Researcher: The target is coenzyme F420:L-glutamate ligase: MEFKEILRRRRSVRKFSPQPLPDAVVDRLVDEALTAPSARNTRSTRLLIVDDPALLARMSDMRDYGSAFLKNAPLAVVVLGETASCDLWRENAAIVATTLQLACVDEGLASCWVHIHGRPRRKDAPDGERAADYLRTFLPIPDNCEPLCALAVGYSDFTPADLPPFDKSEKIVRVQ

The starting minibinder is: SLEEEIAHLKRVLKVIEADLQELYMNDYDEEDEEQVKQVDELFEMREEVKEEIAELEEELANQ

Here is the predicted structure of the unmutated complex.
């Protein structure tokens, strides 16, 4: 697929076919995502691949809002950062996650970002259990890693509504 | 204390605003009844928390 078409097609899609992804497709996505640049060439980002429906259903309860659709995805990719190896581990993880979303479009797949880092599990308890702490109770997240986000990934026939146009000129300053 | 309660509510408000921001940044779909319900709930909670903060800040200022 042409790169401009990938950029145009990438949308946050929350409705997925239950069709599982072939291992070869998952292997390509992971390989392409991990070619992403990293600060100081630390390669501080790891991927945790989750395709068990029971685990996906448990993951869907990690936040009051923004995670519920995970139980209906055939795959979630938890994007982890090695926090001690790089002070820019969040930036590195975000680059890998975005690269993975673009790779999904190239493979004819849809995806959606579910943020984890810094989020409480329950909105009325902002100082209580963290979404990440909840996930550690049943996912094999290494002690030296923190989850940034999860990407829901799957095949989808859903066509998102067109985004409203916006004036990009205010986002660009050309230095004379 | 009033100060501690205000600080707690301001953290609750930040969570609500972050959840709204994520829904909008993830291509909010106004044709999805579940997403519309979530946004409406979050807007209502945001306004209630803002009002409560304002009341407590006024009470603190009058001490």
């Amino acid at each position: 697929m042409e790169f401009k078409e990938i950029l145009r097609r990438r949308r946050s899609v929350r409705k997925f076919s239950p069709q599982p992804l072939p291992d070869a497709v998952v292997d390509r996505l992971v390989d392409e995502a991990l070619t992403a640049p990293s600060a100081r060439n630390t390669r501080s980002t790891r991927l945790l691949i989750v395709d068990d429906p029971a685990l996906l259903a448990r993951m869907s309860d990690m936040r009051d809002y923004g995670s519920a659709f995970l139980k209906n995805a055939p795959l979630a990719v938890v994007v982890l950062g090695e926090t001690a190896s790089c002070d820019l581990w969040r930036e590195n993880a975000a680059i890998v996650a975005t690269t993975l979303q673009l790779a999904c479009v190239d493979e004819g797949l849809a995806s959606c970002w579910v943020h984890i880092h810094g989020r409480p599990r329950r909105k009325d308890a902002p100082d209580g259990e963290r979404a990440a702490d909840y996930l550690r109770t049943f996912l094999p997240i290494p002690d030296n890693c923190e989850p940034l986000c999860a990407l829901a990934v799957g095949y989808s026939d859903f066509t998102p509504a067109d985004l409203p146009p916006f004036d990009k000129s205010e986002k660009i300053v050309r230095v004379q | 204390s009033l100060e501690e309660e205000i600080a707690h509510l301001k953290r609750v408000l930040k969570v609500i605003e972050a959840d709204l921001q994520e829904l909008y940044m993830n291509d909010y779909d106004e044709e999805d009844e579940e997403q519309v319900k979530q946004v409406d709930e979050l807007f209502e909670m945001r306004e209630e928390v803002k009002e409560e903060i304002a009341e407590l800040e006024e009470e603190l200022a009058n001490q």

Modeller: All structures and shifts in binding discussed here are computed predictions, with no measurement to confirm them.

Researcher: With the starting design as the reference, what do the binder replacements E22Q and E41D do?

Modeller: The mutant is predicted to bind far worse. In the reference, Glu22 on helix 1 forms salt bridges with target Arg63 and Arg119 and hydrogen-bonds to the target's His115 backbone. Glu41 on helix 2 hydrogen-bonds to target Tyr65. The mutant has no reliable placement, and the two effects cannot be separated.

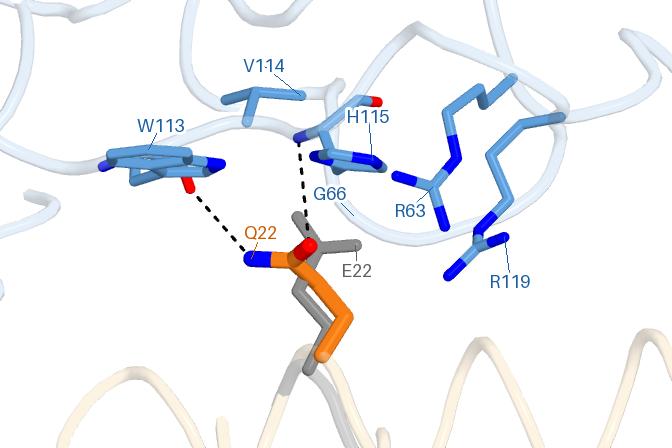
E22Q near target Arg63, His115 and Arg119, with the old side chain gray, the new one orange and target residues blue. Here and below, any dashes link polar atoms that lie close in one sampled model; only those that persist from model to model count as bonds in the text.

Researcher: What about E22N alone?

Modeller: It scores far below the reference, with no dependable bound structure. Asparagine is shorter and neutral, so it probably cannot satisfy the two target arginines.

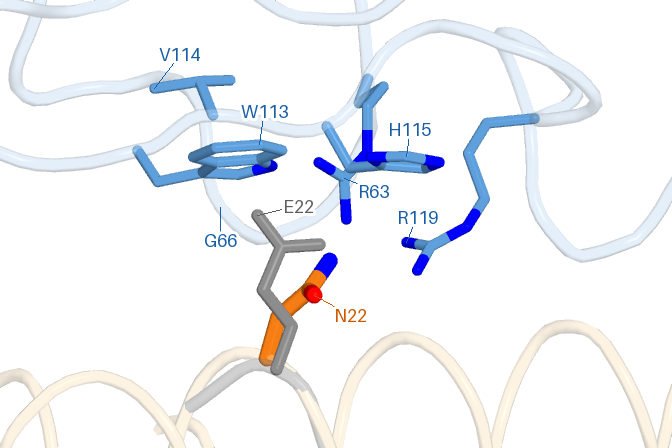
E22N, overlaid on the reference pose, near target Arg63, His115 and Arg119.

Researcher: And D27N, in the binder's loop?

Modeller: Binding is much less likely, by the model. Asp27 pairs with target Arg11, hydrogen-bonds to the target's Ser12 backbone and touches its Leu163. The mutant's position is uncertain, but asparagine is similar in size, which points to the lost charge.

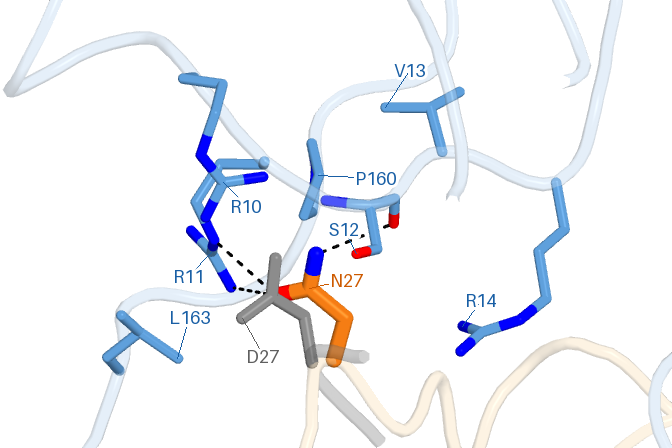
D27N near target Arg11, Ser12 and Leu163.

Researcher: How does E22F with Q35Y fare?

Modeller: It comes out far behind in the prediction, without a convincing complex. Phenylalanine cannot make Glu22's salt bridges, and tyrosine adds bulk where Gln35 on helix 2 rests against target Arg14. Either could contribute.

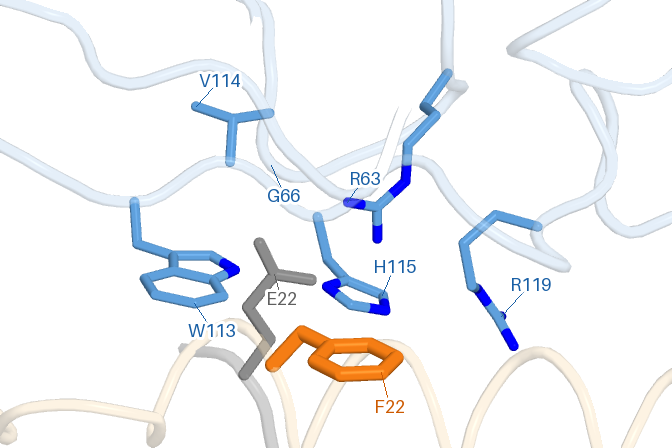
E22F near target Arg63, His115 and Arg119.

Researcher: What about E22D with L42R?

Modeller: The predicted effect is negative. Asp22 keeps both salt bridges but loses contact with target His115, while Arg42 on helix 2 lies against target Tyr65 as leucine did. Binder Asp19 also loses its bridge to target Arg119. Retaining the acid may explain why this drop is smaller than the earlier ones at position 22.

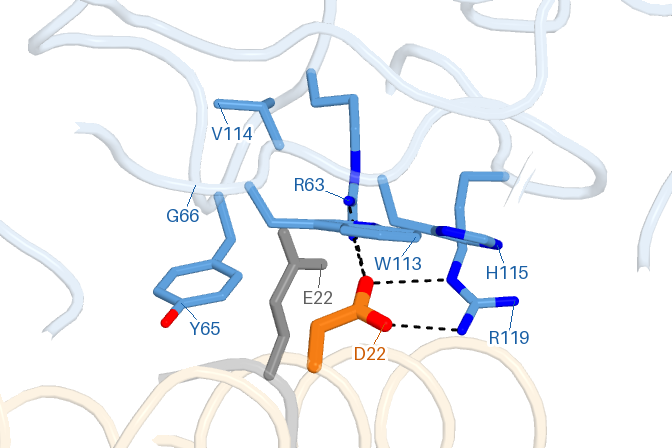
E22D near target Arg63, His115 and Arg119.

Researcher: And E22H?

Modeller: This mutant is far less likely to bind, by the model, and cannot be placed with confidence. Mostly neutral histidine is presumably a poor partner for the target's arginines.

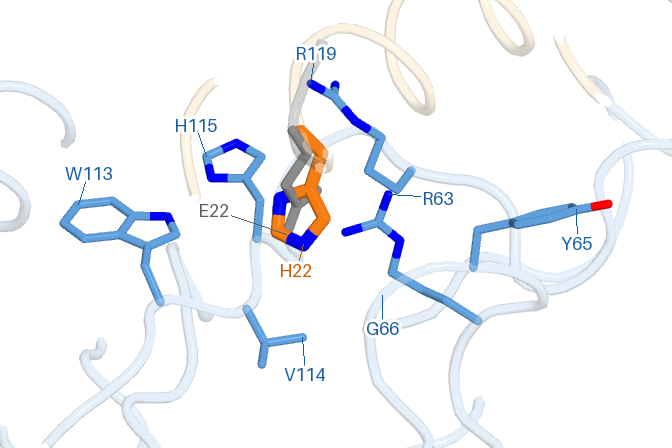
E22H near target Arg63, Tyr65 and Arg119.

Researcher: What happens with R11I and D27L?

Modeller: The predicted effect is strongly negative. The binder's own Arg11, on helix 1, pairs with target Asp127, while binder Asp27 pairs with target Arg11. Hydrophobic side chains can supply neither salt bridge, and no trustworthy pose emerges.

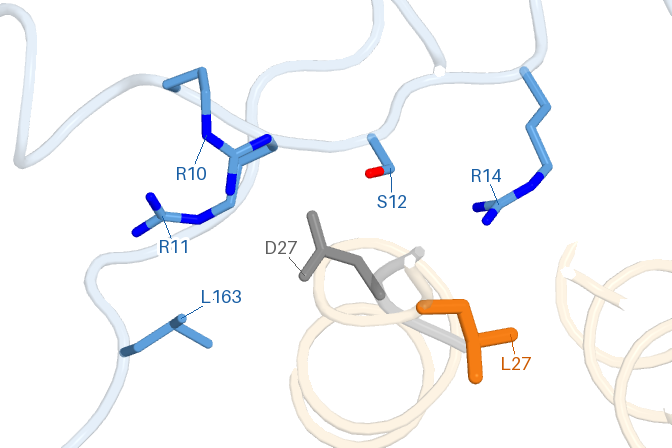
D27L near target Arg10, Arg11 and Ser12.

Researcher: What does M25F do, near the end of helix 1?

Modeller: It is predicted to bind better and becomes the reference. Met25 only grazes target Ser12, whereas Phe25 sits against target Trp113, a plausible gain from aromatic packing. Binder Asp27 adds a salt bridge to target Arg10, and binder Asp19 adds one to target Lys123.

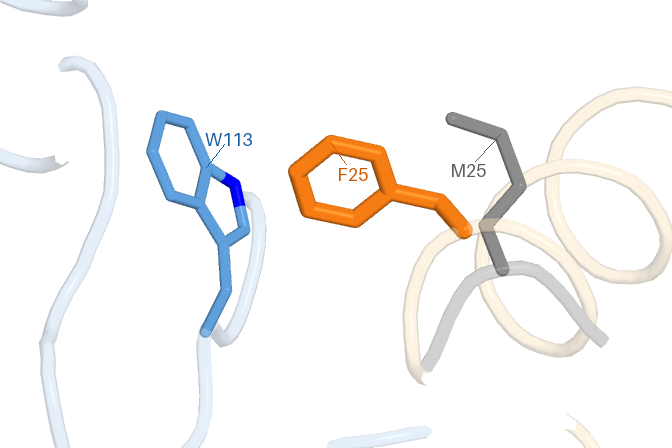
M25F beside target Trp113.

Researcher: And D27E with Q38E?

Modeller: The pair scores above the reference, and both carry forward. Glu27 keeps the bridges to target Arg10 and Arg11, and Glu38 on helix 2 touches target Tyr65 as glutamine did. Binder Asp19 loses its bridge to target Lys123. These contacts do not explain the gain.

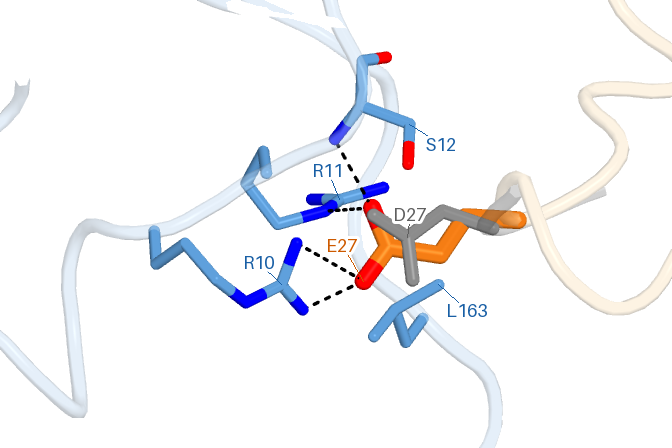
D27E near target Arg10, Arg11, Ser12 and Leu163.

Researcher: What about D19E, on helix 1?

Modeller: Predicted binding is much worse. Asp19 bridges target Arg63 and Arg119 and contacts target Tyr65, but Glu19 makes only glancing contacts. Binder Asn26 also loses contacts with target Ser12 and Cys112. The charge is unchanged, so the longer acid probably fits poorly.

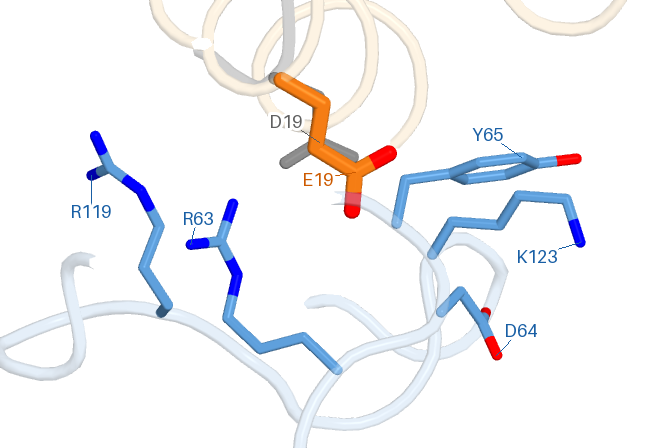
D19E near target Arg63, Tyr65 and Arg119.

Researcher: How do D19Y, L23A and M45A fare together?

Modeller: They come out ahead in the prediction, giving a new reference. Tyr19 trades the salt bridges for a hydrogen bond to target Asp64 and packing against target Tyr65 and Lys123. Position 23 on helix 1 remains marginal, while Ala45 on helix 2 largely gives up methionine's contacts with that same Tyr65 and Lys123. Binder Glu22 loses its hold on target His115. The alanines may make room for the ring, but no replacement can be credited alone.

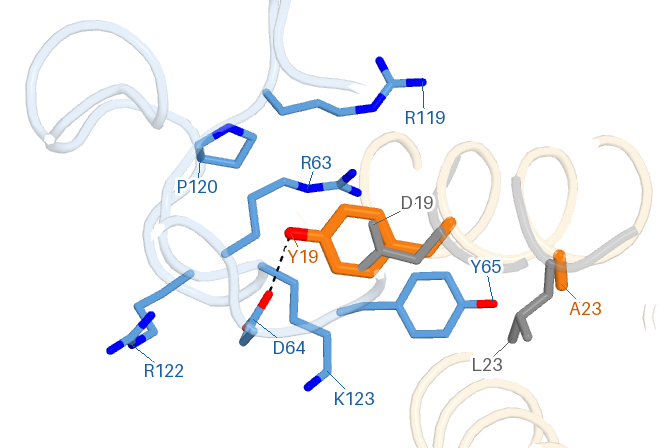
D19Y and L23A near target Asp64, Tyr65 and Lys123.

Researcher: And Y19F with A23S?

Modeller: That mutant scores below the reference. Phe19 keeps the ring packing but lacks the hydroxyl that bonds to target Asp64. Ser23, like alanine, hardly reaches the target. The lost hydrogen bond is the likelier cause, though serine could also weaken the helix.

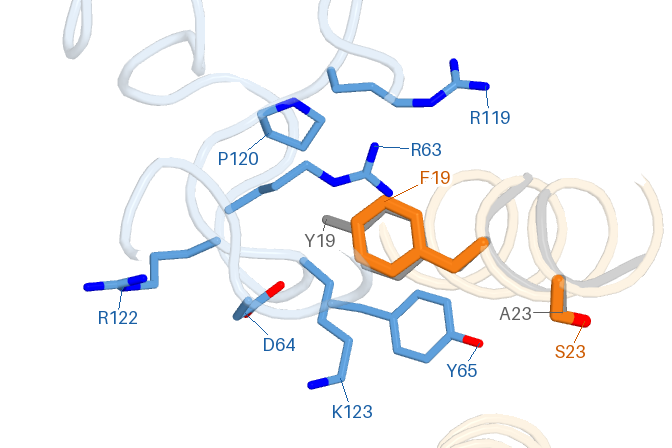
Y19F and A23S near target Arg63, Asp64 and Tyr65.

Researcher: What about Q35I and E38L, on helix 2?

Modeller: Together they make binding far less likely, by the model. Gln35 lies against target Arg14, and Glu38 against target Tyr65. Branched hydrophobic residues may suit this polar surface badly, but without a credible pose the cause stays open.

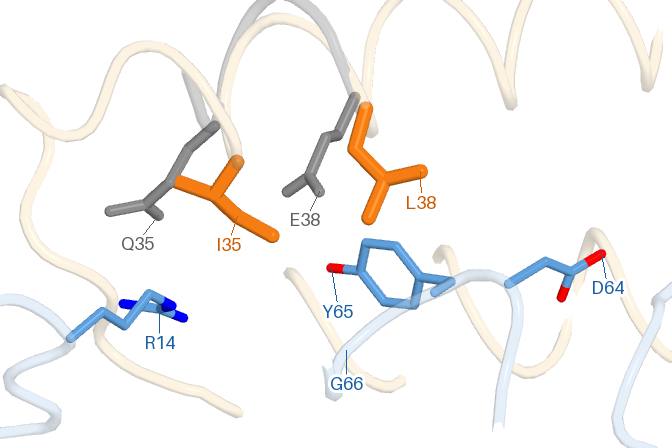
Q35I and E38L, overlaid on the reference pose, near target Arg14 and Tyr65.

Researcher: What does F25L do?

Modeller: It comes out behind in the prediction. Leucine loses the packing against target Trp113 and finds no lasting substitute. As with methionine, hydrophobicity seems insufficient without the ring's broad face.

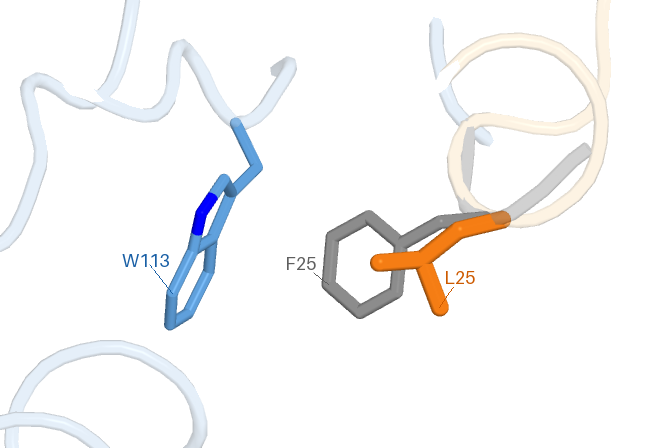
F25L beside target Trp113.

Researcher: And E27P?

Modeller: It is predicted to bind worse. Pro27 makes a backbone hydrogen bond to target Arg14 but gives up the bridges to target Arg10 and Arg11. Binder Tyr19 and Phe25 also lose target Asp64 and Trp113 respectively, suggesting a wider shift in the interface.

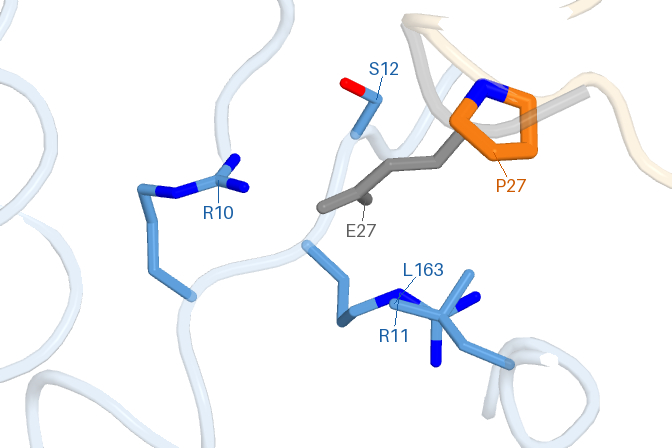
E27P near target Arg10, Arg11 and Ser12.

Researcher: How about R11V with E27N?

Modeller: The mutant scores far below the reference, and its bound arrangement is unresolved. The replacements remove the charges that pair with target Asp127 and with target Arg10 and Arg11. The earlier D27N result suggests that losing the loop's acid could be enough.

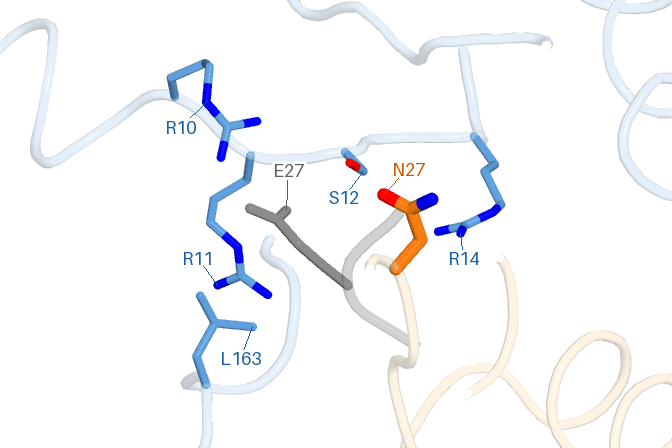
E27N, overlaid on the reference pose, near target Arg10, Arg11 and Ser12.

Researcher: Which design is best overall?

Modeller: The one carrying D19Y, L23A, M25F, D27E, Q38E and M45A, which is predicted to bind far better than the start and has a confidently modelled interface: SLEEEIAHLKRVLKVIEAYLQEAYFNEYDEEDEEQVKEVDELFEAREEVKEEIAELEEELANQ

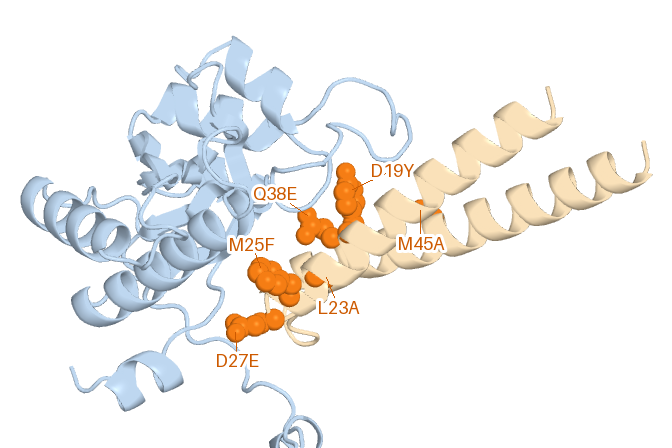
The whole final complex, with the target pale blue, the binder pale orange and side chains that differ from the start as orange spheres.

Researcher: What does this target want from a binder?

Modeller: The predictions favor two acidic anchors: Glu22 against target Arg63 and Arg119, and an acid at position 27 against target Arg10 and Arg11. They also favor two rings: Phe25 on target Trp113, and Tyr19, alongside alanines at 23 and 45, reaching target Asp64, Tyr65 and Lys123.

They argue against neutralizing either anchor, or placing glutamate at 19 or leucine at 25. Keeping binder Arg11 and polar residues at 35 and 38 also looks prudent, although those positions change only in combination.